The target is a GIY-YIG domain-containing protein from Eubacteriales.

Target sequence: MKSPQGFILYRIWYGNCLAYLGRTKQPLQARLRGHMFAKPMHRAIDIHNVTKIEYTEFQSEADMNLYEIYFINLWKPPLNVDDKAKDELSIVLSDCEWKEFVPKNWEEWKNTIDKDNKGVAIWHKLRNEKAVAKGMIE

Starting binder sequence: SPDLNKDTVPAYDEDGKDYSNPDNLSPAQKAAYAEFMAEYGEDVEKLAKQYGFDENEFRYVFFVEYLKELQ

Modelled complex:
């Protein structure tokens, strides 16, 4: 299936918890890959917790941006940091149709991330051993 | 192009480029790759065999970590 592209909102589920709401103008496949392979300090989403991904499309960037803020404040997803107010919405916008998206090579992504994490650990062990051997650290 | 949300240079991107292949590296990355291989090439080979990793994928992981330390 081709990756959706346009003015997209996507929502990421951890079981029954709506964990994250995002937006993109890039192909959804590419955006999701960016989330899963992001640097640790920027990586909000753990691929192993993800159970479902859904998206909806908008005809304009303005509509997408409006609905992004709306849904973040409607659902207050725990992984969203920005644009969450402490109070509650006082308006109700029209419903959206949410469609499921299954990324290509999802299992391959999981396997790559697991291998990368092992490799990174081995790299740090090697680097530490070389530094200790040179007397640069203890 | 750079993506501030990425923490590694992946083995593949959406365009199918294989960054574990040295021919896909920038001139600056090729120079860093040569230094990396001179220092860690034997380690990559030995550890890939020891842990049962594909050597190219394993080299890529090490090289990405090496590049991060150069920043």

Nothing here is measured: all structures and effects on binding are computed predictions.

Problem: Does the Asp13Pro/Tyr40Glu variant of the binder enhance binding over the starting template?

Solution: No, it reduces predicted binding. Binder Asp13 makes no lasting contact, but Tyr40, in helix 1, lies against target Trp123, Leu126, Arg127 and Lys130. The variant cannot be placed reliably, probably because glutamate is a poor substitute for that broad ring, though the proline may contribute.

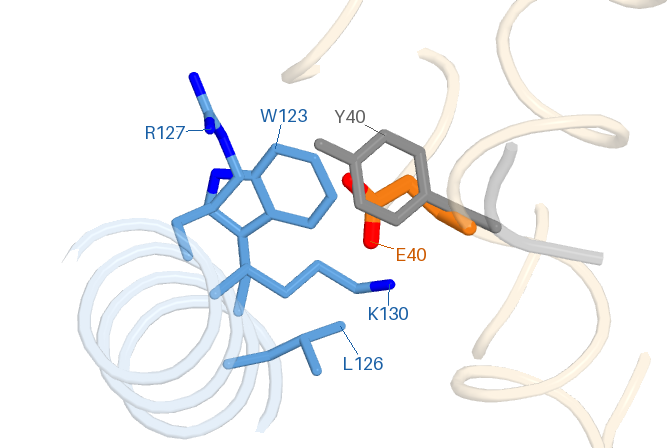
Tyr40Glu beside target Trp123, Leu126, Arg127 and Lys130, with the old side chain gray, the new orange and the target blue. In every panel, a dashed line is a polar contact in that particular model; the text goes by what most predictions agree on, which may be fewer bonds.

Problem: Any binding benefit from Glu39Ile with Val61His?

Solution: None; the pair is a predicted liability. Binder Glu39 only grazes target Lys130 and Lys134, whereas Val61, in helix 2, sits against target Asp116, Gly119 and Val120. No dependable pose emerges; histidine may be too bulky and polar so near the target's backbone.

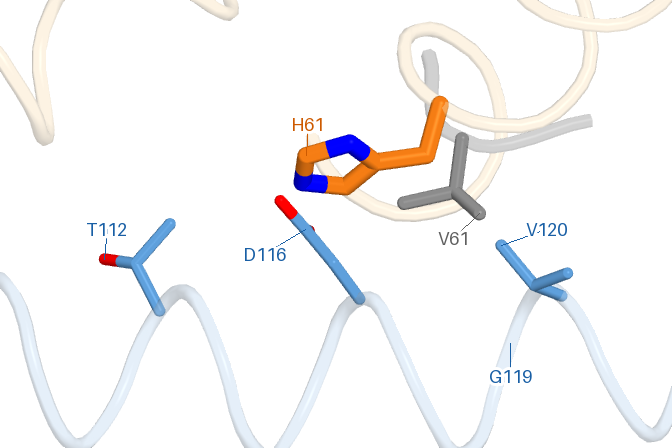
Val61His with target Asp116, Gly119 and Val120.

Problem: What's the binding verdict on Leu47Tyr with Tyr51Lys?

Solution: Unfavorable: weaker predicted binding. In binder helix 1, Tyr51 rests on target Ile122, while Leu47 brushes target Ile122 and Leu126. The variant's placement is uncertain, and added bulk or charge may spoil this nonpolar fit.

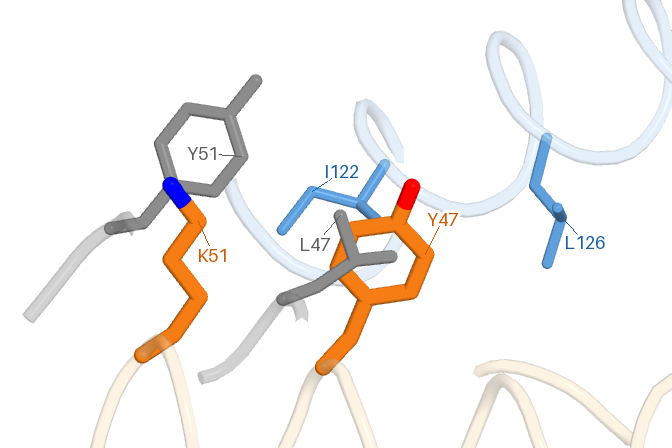
Leu47Tyr and Tyr51Lys with target Ile122 and Leu126.

Problem: True or false: compared with the template, Leu4Lys with Asp7Phe changes binding very little.

Solution: True, as modelled. The pose shifts, binder loop position 4 loses its faint touch on target His42, and position 7 still has no regular partner. The template is kept.

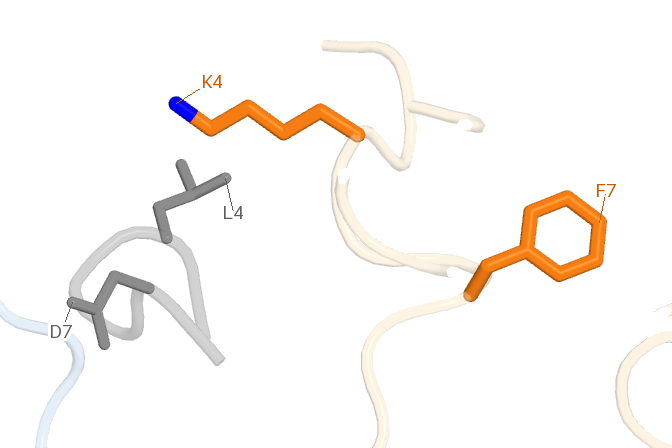
Leu4Lys and Asp7Phe, with no target residue near enough to draw.

Problem: Does the Asp7Asn/Phe36Ile variant enhance binding?

Solution: No, computed binding falls. Binder Asp7 has no stable contact and Phe36 merely skims target Trp123, so contacts hardly explain why the variant lacks a clear pose. Phe36 might help support helix 1.

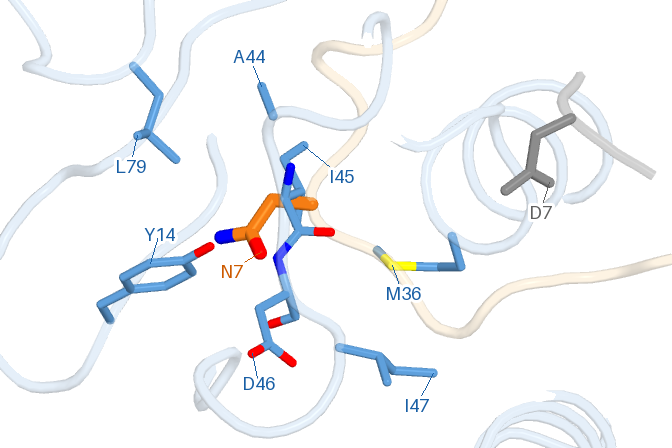
Asp7Asn overlaid on the template's pose, with target residues including Met36, Ile45 and Asp46.

Problem: Any binding benefit from Glu39Arg with Asp43Val?

Solution: None; it is an expected liability. Asp43, in binder helix 1, touches target Leu126 and forms a salt bridge with target Lys130. Valine cannot keep that bridge, and arginine brings positive charge near target Lys130 and Lys134. Either could explain why no convincing complex results.

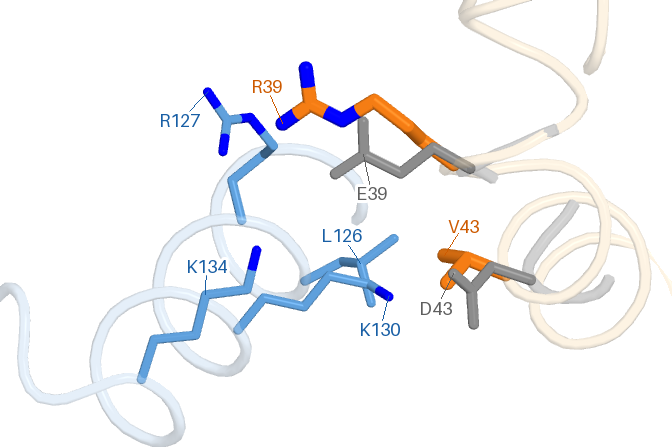
Glu39Arg and Asp43Val with target Leu126, Arg127, Lys130 and Lys134.

Problem: What's the binding verdict on Lys6Ala with Glu65Tyr?

Solution: Unfavorable: modelled binding weakens. Binder Lys6 has no consistent partner, but Glu65, in helix 2, nestles against target Val120 and Trp123. That makes the larger tyrosine the likelier cause, although the new pose is too uncertain to tell.

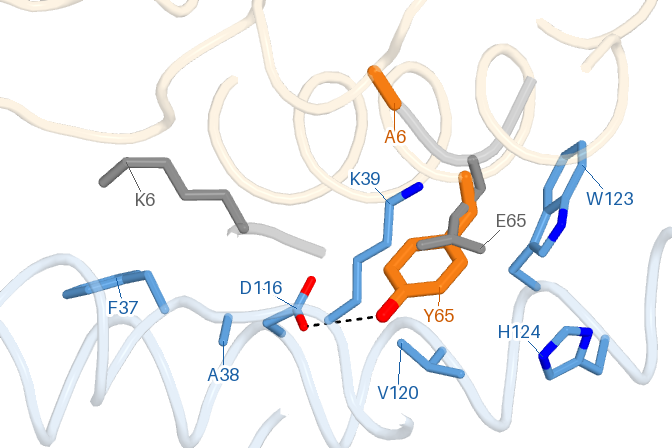
Lys6Ala and Glu65Tyr with target Lys39, Val120, Trp123 and His124.

Problem: True or false: compared with the template, Asp7Tyr with Glu65Val changes binding very little.

Solution: False; predicted binding deteriorates. No trustworthy pose remains. Binder position 7 has already tolerated an aromatic ring, so suspicion falls on valine, which is shorter than glutamate, less suited to helices, and may fit target Val120 and Trp123 poorly.

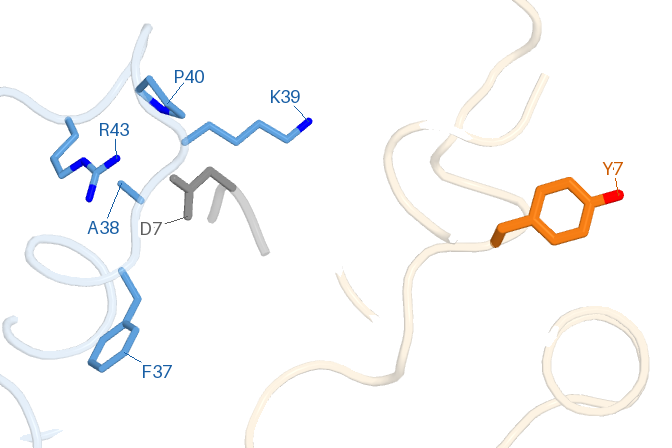
Asp7Tyr overlaid on the template's pose, with target Phe37, Lys39, Pro40 and Arg43.

Problem: Does the Lys6Pro/Phe58Leu variant enhance binding?

Solution: Yes, it enhances predicted binding and becomes the template. In a shifted pose, binder Pro6 gains a backbone hydrogen bond with target Lys39. Binder Phe58 leaned on target Ile122, whereas Leu58 only grazes target Gly119 and Ile122. Elsewhere, binder Leu47 settles onto target Ile122 and Leu126, and binder Tyr40 hydrogen-bonds to target Arg127. Proline may stiffen the loop, or the smaller leucine may let helix 1 sit closer; this trial cannot separate them.

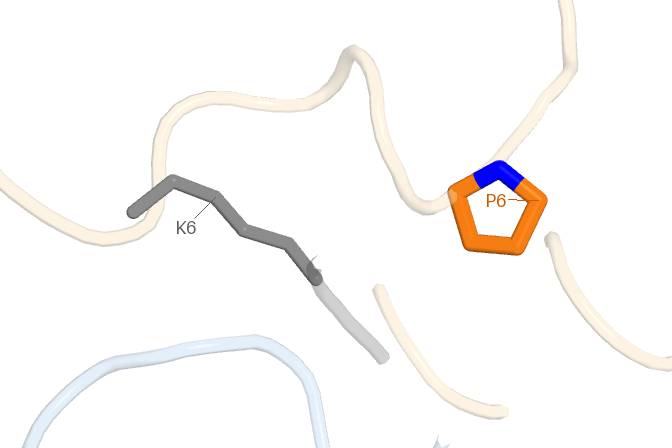
Lys6Pro, with no target residue near enough to draw.

Problem: Any binding benefit from Glu65Phe with Glu69Phe?

Solution: None; it is a severe predicted liability. Both glutamates of binder helix 2 lie against target Trp123, and Glu69 also hydrogen-bonds to it and forms a salt bridge with target Arg127. Phenylalanine can make neither bond, which plausibly explains the absence of a reliable pose.

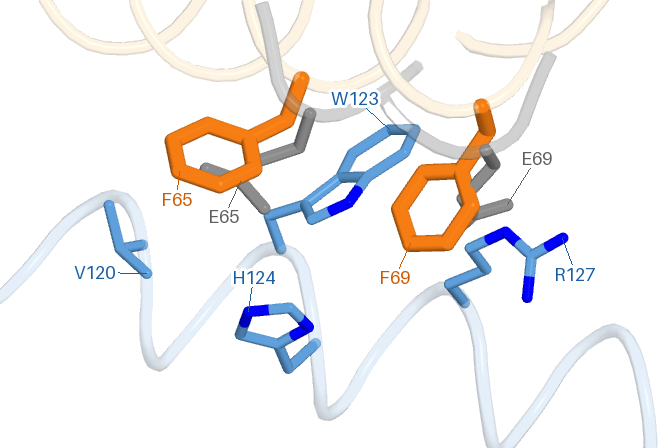
Glu65Phe and Glu69Phe with target Val120, Trp123, His124 and Arg127.

Problem: What's the binding verdict on Tyr12Gly with Tyr19Gln?

Solution: Indifferent: no real change is predicted, and the template stays. The pose moves and these binder loop positions lose glancing contacts with target Arg33 and Asp116, respectively. Both rings appear dispensable.

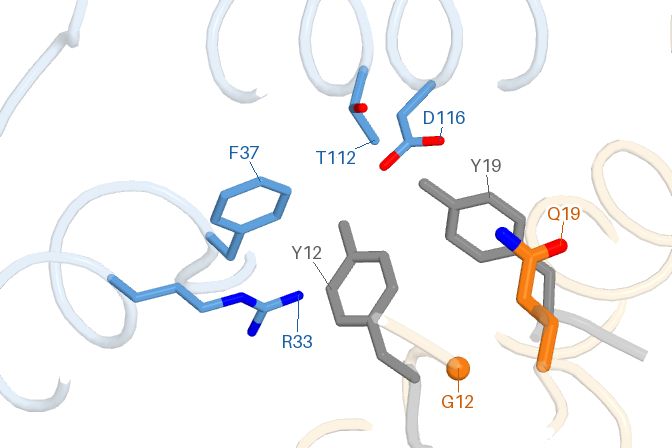
Tyr12Gly and Tyr19Gln with target Arg33, Phe37, Thr112 and Asp116.

Problem: True or false: compared with the template, Val9Glu with Val61Leu changes binding very little.

Solution: True, by prediction, so neither mutation is kept. Binder position 9 trades a backbone hydrogen bond with target Lys39 for light contact with target Ala38 and His42. Binder position 61 moves from target Gly119 and Val120 to Asp116. New contacts in the shifted pose, including a salt bridge from binder Asp7 to target Arg31, may offset the losses.

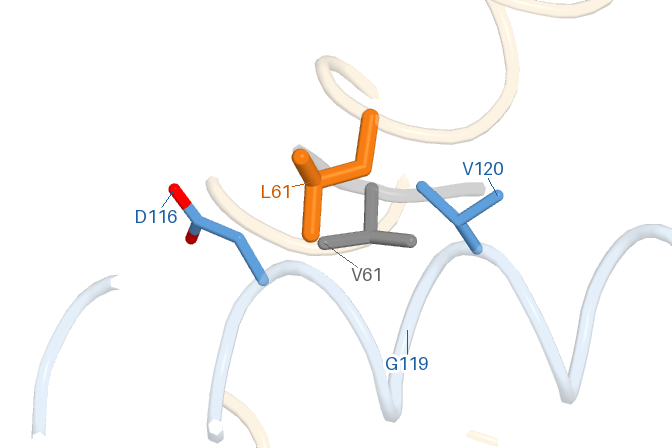
Val61Leu with target Asp116, Gly119 and Val120.

Problem: Does the Tyr40Arg/Glu65His variant enhance binding?

Solution: No, it greatly reduces computed binding. Both original side chains lie against target Trp123, and the variant has no well-defined placement. Arginine removes the ring and may also be repelled by target Arg127 and Lys130, though histidine's share is unknown.

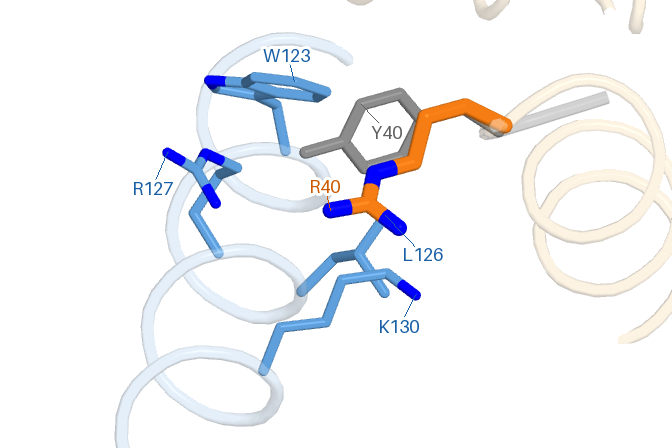
Tyr40Arg with target Trp123, Leu126, Arg127 and Lys130.

Problem: Any binding benefit from Phe62Met with Glu65Tyr?

Solution: None; it is a modelled liability. Binder Phe62 spans target Ile122, Trp123 and Leu126, while methionine keeps only Trp123. Binder Tyr65 still meets target Val120 and Trp123, but the pose shifts and binder Tyr40 loses target Arg127. These losses seem to outweigh new salt bridges to target Lys39 and Lys134.

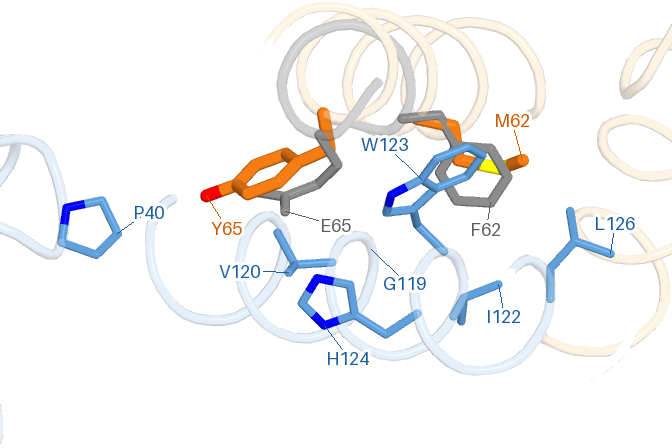
Phe62Met and Glu65Tyr with target Val120, Ile122, Trp123 and Leu126.

Problem: What's the binding verdict on Tyr40Ser with Glu57Trp?

Solution: Unfavorable: weaker binding is expected. Binder Ser40 scarcely reaches target Trp123 and Lys130, giving up tyrosine's broad packing and hydrogen bond. Binder position 57 exchanges a salt bridge with target Lys115 for packing against target Lys115 and Asp116. The pose adjusts and binder Phe36 and Glu39 gain contacts, apparently too little to compensate.

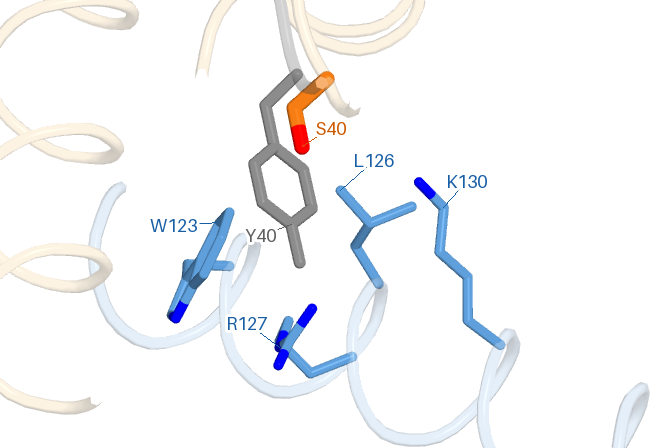
Tyr40Ser with target Trp123, Leu126, Arg127 and Lys130.

Problem: True or false: compared with the template, Val9Pro with Tyr12Phe changes binding very little.

Solution: True, as computed, and the template stands. Binder position 9 loses its backbone hydrogen bond with target Lys39, and as the pose shifts, the ring at 12 brushes target Ala38 instead of Arg33. Neither old contact seems essential.

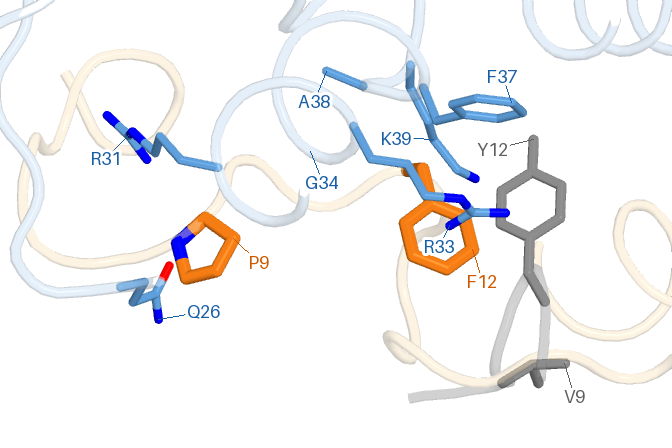
Val9Pro and Tyr12Phe with target Arg33, Ala38 and Lys39.

Problem: Does the Tyr12Trp/Glu57Arg variant enhance binding?

Solution: Yes, it greatly enhances predicted binding, and both mutations are kept. The charge reversal in binder helix 2 switches the salt bridge from target Lys115 to Asp116. Binder Trp12 lightly touches target Arg33, as tyrosine did, and also target Thr112. In the new pose, binder Pro6 rests on target Met41, and binder Asp7 hydrogen-bonds to target His42 and the Met41 backbone, while binder Leu47 leaves target Leu126. The new bridge may seat the loop better, but neither mutation is tested alone.

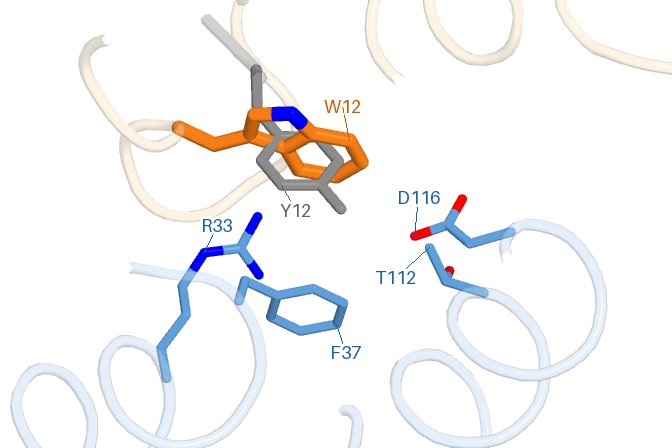
Tyr12Trp with target Arg33, Phe37, Thr112 and Asp116.

The best design overall carries Lys6Pro, Tyr12Trp, Glu57Arg and Phe58Leu, and is predicted to bind far better than the start, with a confidently modelled interface.

Final binder sequence: SPDLNPDTVPAWDEDGKDYSNPDNLSPAQKAAYAEFMAEYGEDVEKLAKQYGFDENRLRYVFFVEYLKELQ

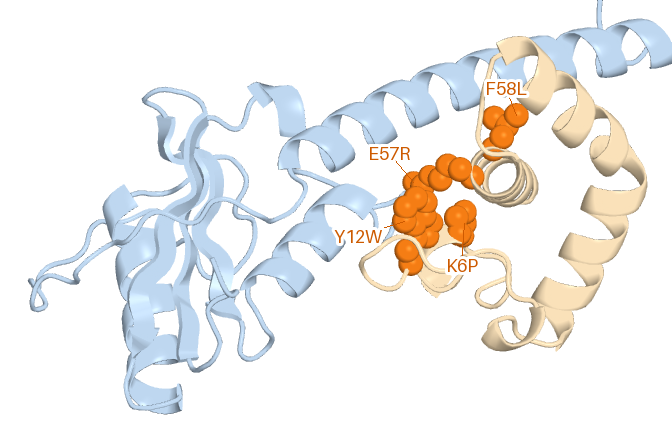
The final complex, with the target pale blue, the binder pale orange and the mutated side chains as orange spheres.

The predictions favor a binder that covers the target's helical patch of Val120, Ile122, Trp123 and Leu126. On the binder, that means aromatic rings at 40 and 62, an aliphatic side chain at 61, and nonpolar support from Leu47, Tyr51, Phe53 and Tyr66. Glutamate is preferred at 65: every replacement fares worse, though always alongside another mutation.

Around the patch, they favor complementary charges, with binder Glu39, Asp43 and Glu69 facing target Lys134, Lys130 and Arg127, respectively, and binder Arg57 facing target Asp116. Binder Arg57 is favored together with Trp12, and Pro6 together with Leu58, while the binder's early loop otherwise tolerates considerable change. The predictions argue against removing the central rings, replacing the acids with hydrophobic residues, or pointing positive charge toward target Arg127, Lys130 and Lys134.